# Shaping a nanobody against an ArsR family regulator

The target is an ArsR family transcriptional regulator from Epsilonproteobacteria.

Target sequence: MDINKKVLLLAIYKKEPQEALLDVITMLEGSHLFTRKEGKKLLKELKEEDLINAAGLTVKGMVLAKNIEEEFKL

Starting nanobody, numbered sequentially along the chain: EVQLVESGGGLVQPGRSLTLSCAASGFTGTVLAMGWYRQAPGKQRELVAAIFFSGIYYADSVKGRFTISRDNAKNSIYLQMNSLRPEDTALYYCAALSDERGRLVLYWGQGTQVTVSS

Structure prediction before any mutation:
Amino acid sequence: MDINKKVLLLAIYKKEPQEALLDVITMLEGSHLFTRKEGKKLLKELKEEDLINAAGLTVKGMVLAKNIEEEFKL
Amino acid sequence: EVQLVESGGGLVQPGRSLTLSCAASGFTGTVLAMGWYRQAPGKQRELVAAIFFSGIYYADSVKGRFTISRDNAKNSIYLQMNSLRPEDTALYYCAALSDERGRLVLYWGQGTQVTVSS
């Protein structure tokens, strides 16, 4: 999995309940991780992989995000 | 206050080497990753290399030429850049991804200029 996609999934996992997925994209775009176009492409890929849906993270998405957090911790 | 301070940039001829350093301080959360981005004039900032607990990432354009390393005791990272090319010319930024009370924060340094030119 691409590192920017891992960061996006982890950011979605840690978002506030009231924040929308596009709010997360806007925050990461503002932090120069990727462009809005790149962020929207990655979001589409996460949906296609059944990691997120209309309700937010799927069970599969939550398990993967937790594993990514363990992978990253320095 | 989190501070990332880059150094080691300069003007060099093609084929030469440079080592960039980044000293980090002031983190209040857990550092998840550190890395180097670069931005050439008129281009988007791109990830060059990153280091995290279980691995290291390199962009395809720098694999085999650049090496990222970390000094855990000093909370510093380095980028050894060998076989430099004119297309490596950019402002290089140190970045750190931190988990602060359950929220991701991405910190940036001021950047250090690398210019590769005859």
């Amino acid at each position: 999995m691409d590192i920017n996609k891992k960061v996006l999934l982890l950011a979605i996992y840690k978002k506030e309940p009231q924040e929308a997925l596009l709010d997360v994209i806007t925050m990461l775009e503002g932090s120069h991780l990727f462009t809005r176009k790149e962020g929207k492409k990655l979001l589409k890929e996460l949906k296609e992989e059944d990691l997120i849906n209309a309700a937010g993270l799927t069970v599969k998405g939550m398990v993967l995000a937790k594993n990514i957090e363990e992978e990253f911790k320095l | 206050e989190v501070q990332l301070v880059e150094s080691g940039g300069g003007l060099v001829q093609p084929g030469r080497s440079l080592t960039l350093s980044c000293a980090a301080s002031g983190f209040t959360g857990t550092v998840l990753a550190m890395g180097w981005y670069r931005q050439a004039p008129g281009k988007q900032r791109e990830l060059v290399a990153a280091i995290f607990f279980s691995g290291i990432y390199y962009a395809d354009s720098v694999k085999g030429r650049f090496t990222i390393s970390r000094d855990n005791a000093k909370n510093s990272i380095y980028l050894q850049m060998n076989s430099l090319r004119p297309e490596d010319t950019a402002l290089y930024y140190c970045a750190a991804l931190s988990d602060e009370r359950g929220r991701l924060v991405l910190y940036w340094g001021q950047g250090t200029q690398v210019t590769v030119s005859s």

Every structure and every effect on binding described here comes from computation rather than experiment.

## CDR1 and CDR2 at the target's C-terminal end

The first trial mutates binder phenylalanine 52, which rests against target Ile3, Glu71 and Phe72, to arginine. The mutation is expected to hurt, so the starting design remains the template, the best design so far, on which the next trial builds. The variant cannot be placed reliably on the target; a long, charged side chain may suit this partly hydrophobic spot poorly.

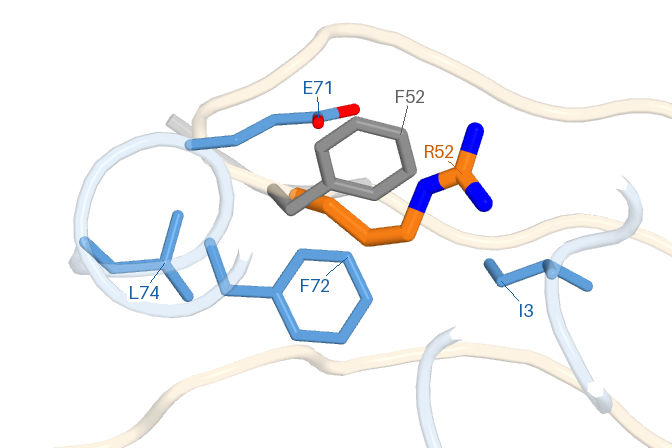
Phenylalanine 52 (gray) to arginine (orange), laid onto the earlier design's pose, with target Ile3, Glu71, Phe72 and Leu74 in blue. In every panel, a dashed line is a polar contact in that particular model; the text follows the consensus of the predictions, so the two can differ.

In CDR1, leucine 32 touches target Phe72 and Lys73. Mutating it to tyrosine is predicted to be tolerated, with no real gain, and the template keeps leucine. The tyrosine also reaches target Leu10, Lys14 and Glu69, hydrogen bonding to the last two, but these extra contacts bring no evident benefit.

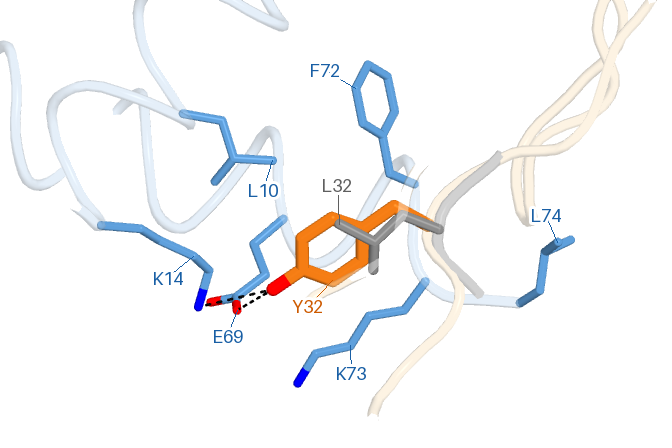
Leucine 32 to tyrosine, with target Leu10, Lys14, Glu69, Phe72 and Lys73.

Next comes phenylalanine 52 to threonine, again replacing the ring that meets target Ile3, Glu71 and Phe72. This is expected to help, and Thr52 enters the template. Threonine touches only target Phe72, but binder Tyr37 and Ala50 now reach target Leu33 and Ile3, respectively, and binder Tyr57 hydrogen bonds to target Lys6. The smaller residue probably lets the surrounding surface settle closer.

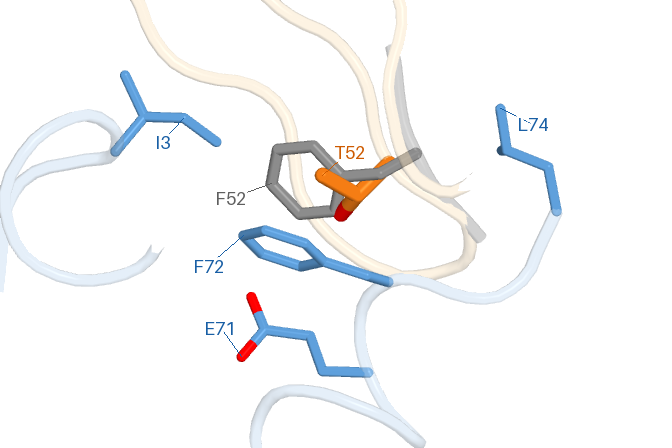
Phenylalanine 52 to threonine, with target Ile3, Glu71 and Phe72.

## CDR3 on the N-terminal helix

Binder leucine 104, which lies against target Leu10, Ala11 and Lys14, changes to tyrosine. The mutation is predicted to be severely damaging and is dropped. No dependable model of the complex emerges, perhaps because a large, rigid ring cannot fit where leucine does.

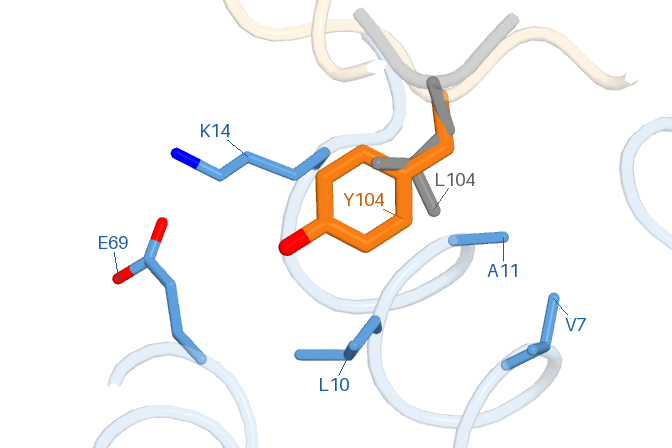
Leucine 104 to tyrosine, with target Val7, Leu10, Ala11 and Lys14.

## CDR2 along the target backbone

Binder phenylalanine 53 leans on target Lys73 and forms backbone hydrogen bonds with target Glu71 and Phe72. Changing it to lysine is predicted to be advantageous, and Lys53 is carried forward. The lysine loses the bond to Phe72 but hydrogen bonds to the backbone of target Glu70 and lies along Glu71 and Lys73, while binder Met34 gains contact with target Leu74. A flexible, positive side chain plausibly suits this acidic helix end.

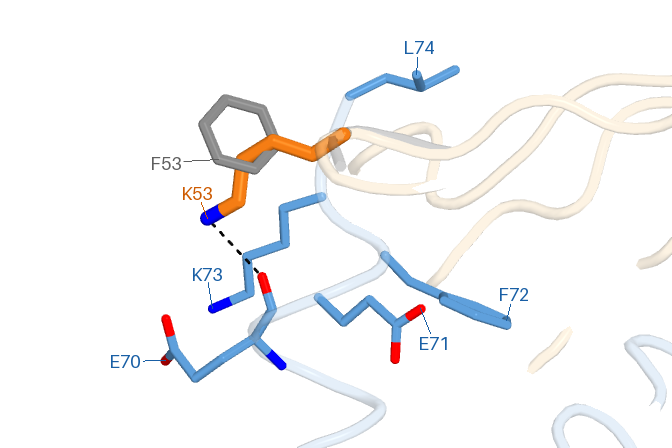
Phenylalanine 53 to lysine, with target Glu70 through Leu74.

Mutating threonine 52 to serine removes a methyl group from the binder residue touching target Phe72. This is expected to hurt badly, so threonine stays. The variant's placement is uncertain, leaving no contacts to interpret, but the position may need a compact side chain that retains some hydrophobic surface.

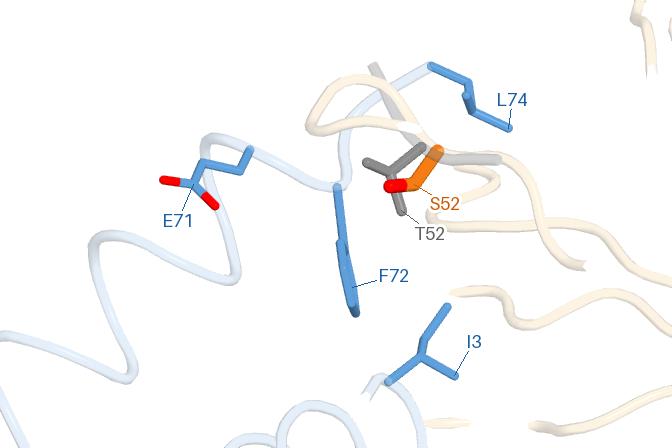
Threonine 52 to serine, with target Ile3, Glu71 and Phe72.

Lysine 53 to glutamate reverses the charge of the binder residue that contacts target Glu70, Glu71 and Lys73. The reversal is predicted to be very damaging and is not kept. The backbone bond with Glu71 survives, but the packing against it and the bond to Glu70 disappear. Repulsion from these target glutamates is a likely cause.

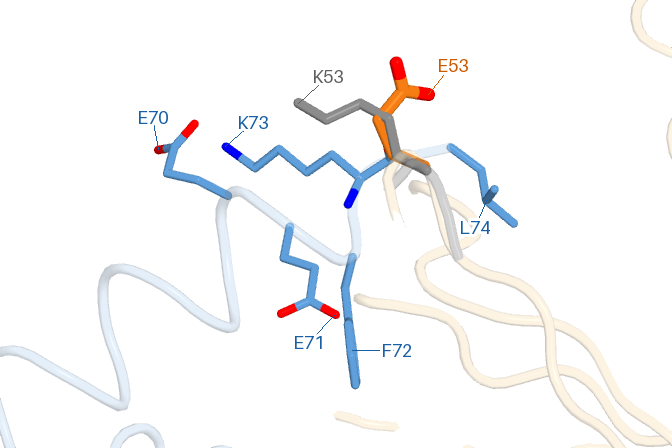
Lysine 53 to glutamate, with target Glu70, Glu71 and Lys73.

Lysine 53 to isoleucine offers the same target residues an uncharged, branched side chain. It too is expected to hurt greatly, and lysine remains. Isoleucine still touches target Glu71 and Lys73, but the hydrogen bonds are gone, suggesting that packing alone is insufficient here.

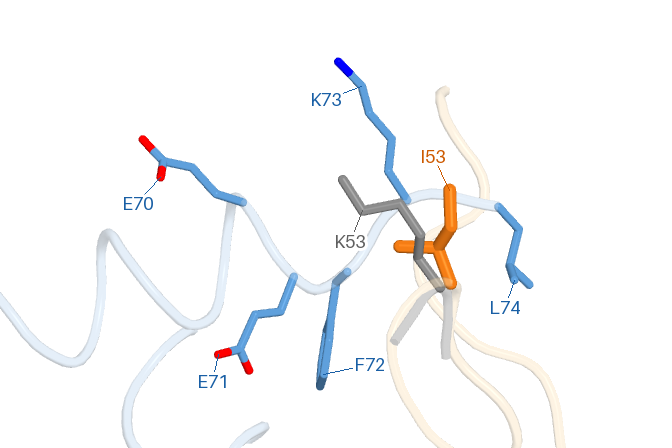
Lysine 53 to isoleucine, with target Glu70, Glu71 and Lys73.

## Around target Leu74 and Leu33

One trial pairs valine 31 to leucine with leucine 106 to alanine. In the template, binder Val31 forms a backbone hydrogen bond with target Leu74, while binder Leu106 touches target Ser31 and Leu33. Together the mutations are expected to help, and both join the template.

Binder Leu31 keeps the backbone bond and adds packing against target Leu74, whereas Ala106 retains only target Leu33. Elsewhere, binder Lys53 gains contacts with target Phe72 and Leu74, and framework contacts with target Ile3, Asn4 and Leu74 are lost. A better fit around the target's tail may explain the gain, but neither mutation can be credited alone.

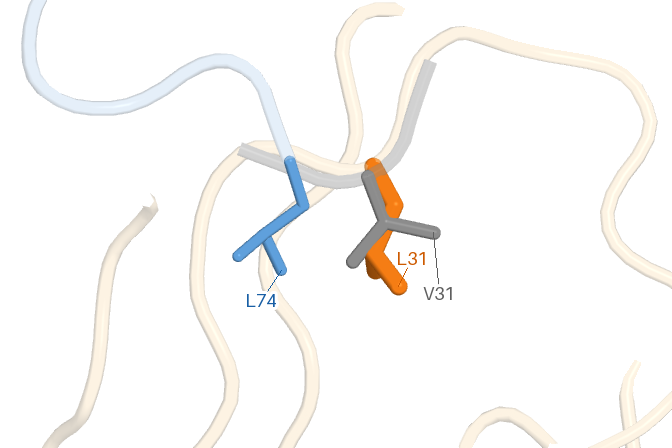
Valine 31 to leucine, with target Leu74.

## CDR3 near target Lys14 and Glu19

Binder arginine 103, which forms a salt bridge with target Glu19, changes to aspartate. This is predicted to be damaging, and the template stands. Aspartate touches target Met27 but sits close to Glu19, probably turning an attraction into a repulsion.

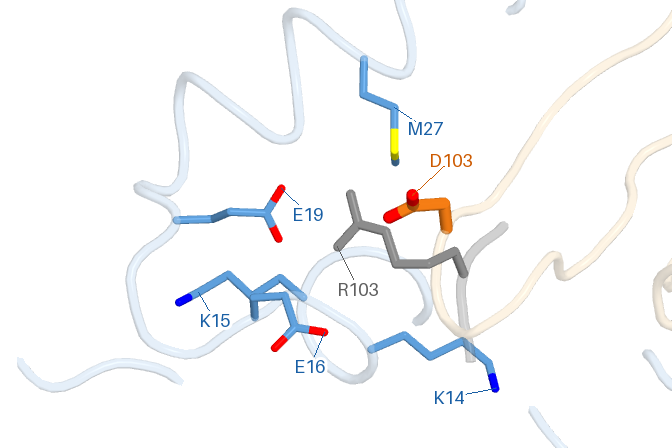
Arginine 103 to aspartate, with target Lys14, Glu19 and Met27.

The neighboring binder glycine 102 only grazes target Lys14. Mutating it to leucine is expected to hurt, so glycine stays. Leucine makes equally little contact, and the interface offers no clear explanation.

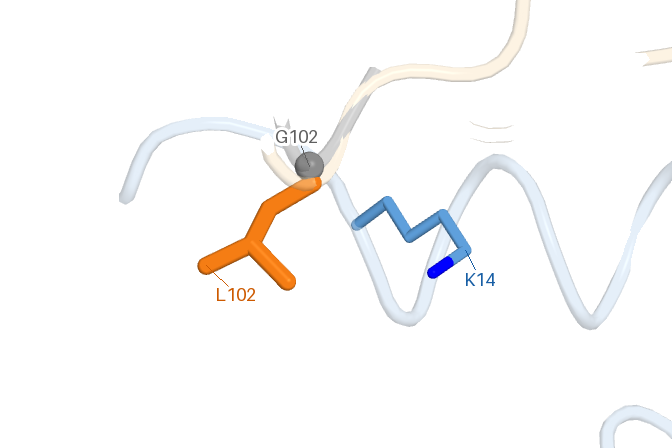
Glycine 102 to leucine, with target Lys14.

Arginine 103 to proline again replaces the binder's partner for target Glu19. The mutation is predicted to be damaging and is set aside. Proline meets target Ala11, Lys14 and Met27, but this packing apparently cannot make up for the salt bridge. Its ring may also constrain the loop.

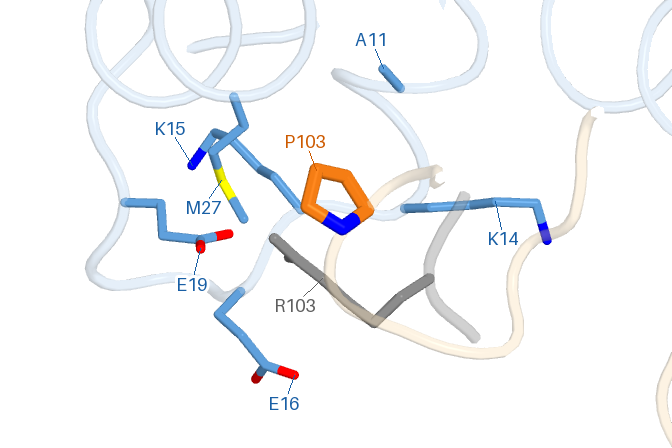
Arginine 103 to proline, with target Ala11, Lys14, Glu19 and Met27.

## The CDR loops across both terminal helices

Threonine 30 to isoleucine comes together with lysine 53 to arginine. Binder Thr30 touches target Lys73, and binder Lys53 now runs along target Glu70 through Leu74, with a salt bridge to Glu70. The pair is predicted to be tolerated without advantage, leaving the template unchanged. Isoleucine keeps the Lys73 contact; arginine loses the salt bridge but preserves the hydrogen bonds and adds one to the backbone of Lys73. Arginine may be a fair substitute for lysine, although the two mutations could offset each other.

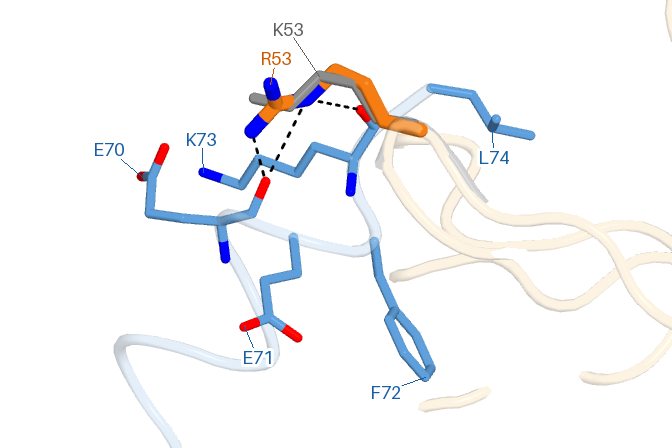
Lysine 53 to arginine, with target Glu70 through Leu74.

Binder leucine 104, still against target Leu10, Ala11 and Lys14, next changes to phenylalanine. This is expected to hurt severely, and leucine is retained. The ring additionally reaches target Val7, Met27 and Leu28, but the binder loses contacts with target His32 and Thr35, and its Leu32 leaves target Lys73. As with tyrosine, aromatic bulk here may disturb the wider interface.

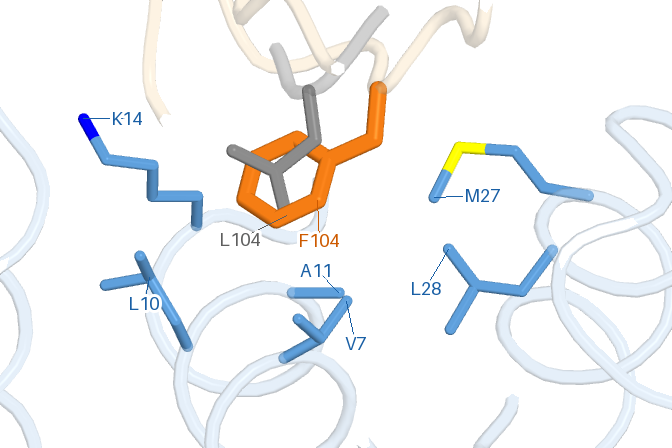
Leucine 104 to phenylalanine, with target Val7, Leu10, Ala11, Lys14, Met27 and Leu28.

Binder aspartate 99 forms a salt bridge with target Lys14 while lying near the like-charged target Glu69. Changing it to tyrosine is predicted to be damaging, so aspartate remains. Tyrosine touches both residues and hydrogen bonds to Glu69, yet the salt bridge seems worth more than these contacts and the relief from repulsion.

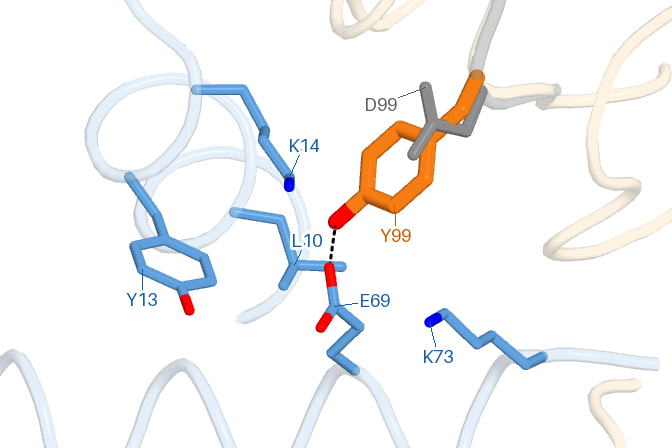
Aspartate 99 to tyrosine, with target Leu10, Tyr13, Lys14 and Glu69.

Lysine 53 to phenylalanine restores the starting residue at the binder position spanning target Glu70 through Leu74. The reversion is expected to hurt greatly and is not adopted. The ring touches target Lys73 and Leu74, but the interactions with Glu70 and the backbone bond with Phe72 vanish. This again points to a preference for a positive hydrogen bond donor.

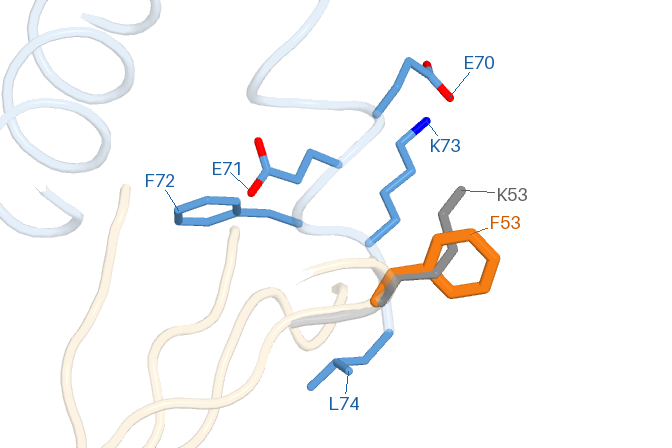
Lysine 53 to phenylalanine, with target Glu70 through Leu74.

In CDR1, leucine 31 to phenylalanine is combined with leucine 32 to aspartate. The first leucine contacts target Leu74, and the second target Phe72 and Lys73. The combination is predicted to be highly damaging, and both leucines stay. The complex cannot be modelled with confidence. A charge beside Phe72 or crowding at Leu74 could be responsible, but the trial cannot separate them.

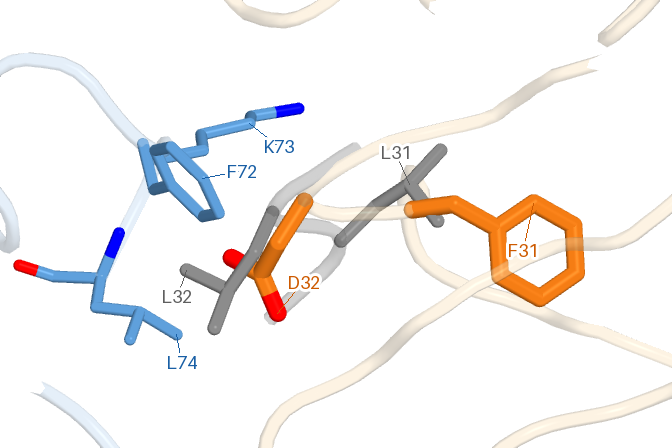
Leucine 31 to phenylalanine and leucine 32 to aspartate, with target Phe72, Lys73 and Leu74.

Glycine 102 to glutamine revisits the binder position that just brushes target Lys14. The effect is predicted to be neutral, and the template keeps glycine. Glutamine also scarcely reaches the target, so the contacts do not explain why it fares better than leucine.

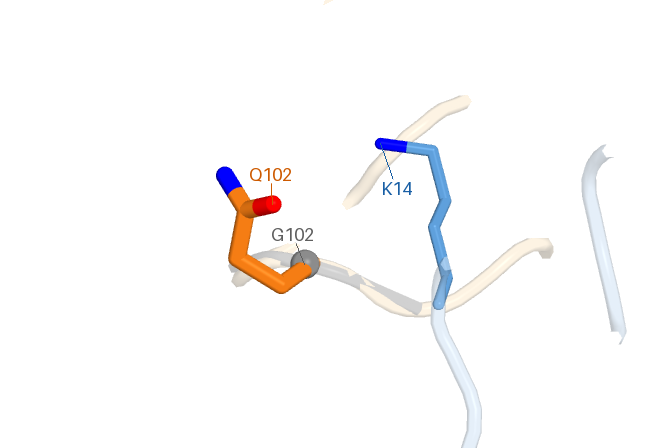
Glycine 102 to glutamine, with target Lys14.

## The whole interface

The best design in the series carries Leu31, Thr52, Lys53 and Ala106. It is predicted to be far better than the starting design, and its interface is modelled with confidence.

Final sequence: EVQLVESGGGLVQPGRSLTLSCAASGFTGTLLAMGWYRQAPGKQRELVAAITKSGIYYADSVKGRFTISRDNAKNSIYLQMNSLRPEDTALYYCAALSDERGRLVAYWGQGTQVTVSS

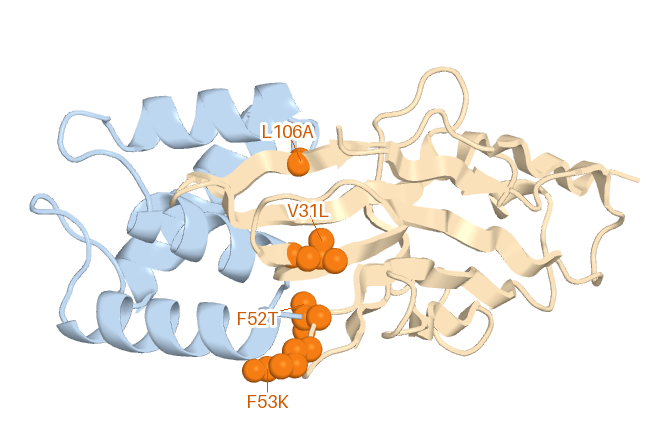
The final complex, with the target pale blue, the binder pale orange and side chains that differ from the start as orange spheres.

At the target's C-terminal end, the predictions favor backbone hydrogen bonds from binder positions 31, 53 and 54, with a long, positive side chain at 53 facing target Glu70. Lysine is preferred there over glutamate, isoleucine or phenylalanine, and arginine may also serve. Binder position 52 does best with compact, branched threonine, while 32 accepts leucine or tyrosine. Leucine at 31 and alanine at 106 are favored as a pair.

Along the N-terminal helix and the loop after it, the predictions favor binder Leu104 for packing, flanked by complementary charges: binder Asp99 for target Lys14 and binder Arg103 for target Glu19. They argue against aromatic rings at 104, leucine at 102, arginine or serine at 52, phenylalanine at 31 combined with aspartate at 32, and trading either CDR3 salt bridge for extra packing.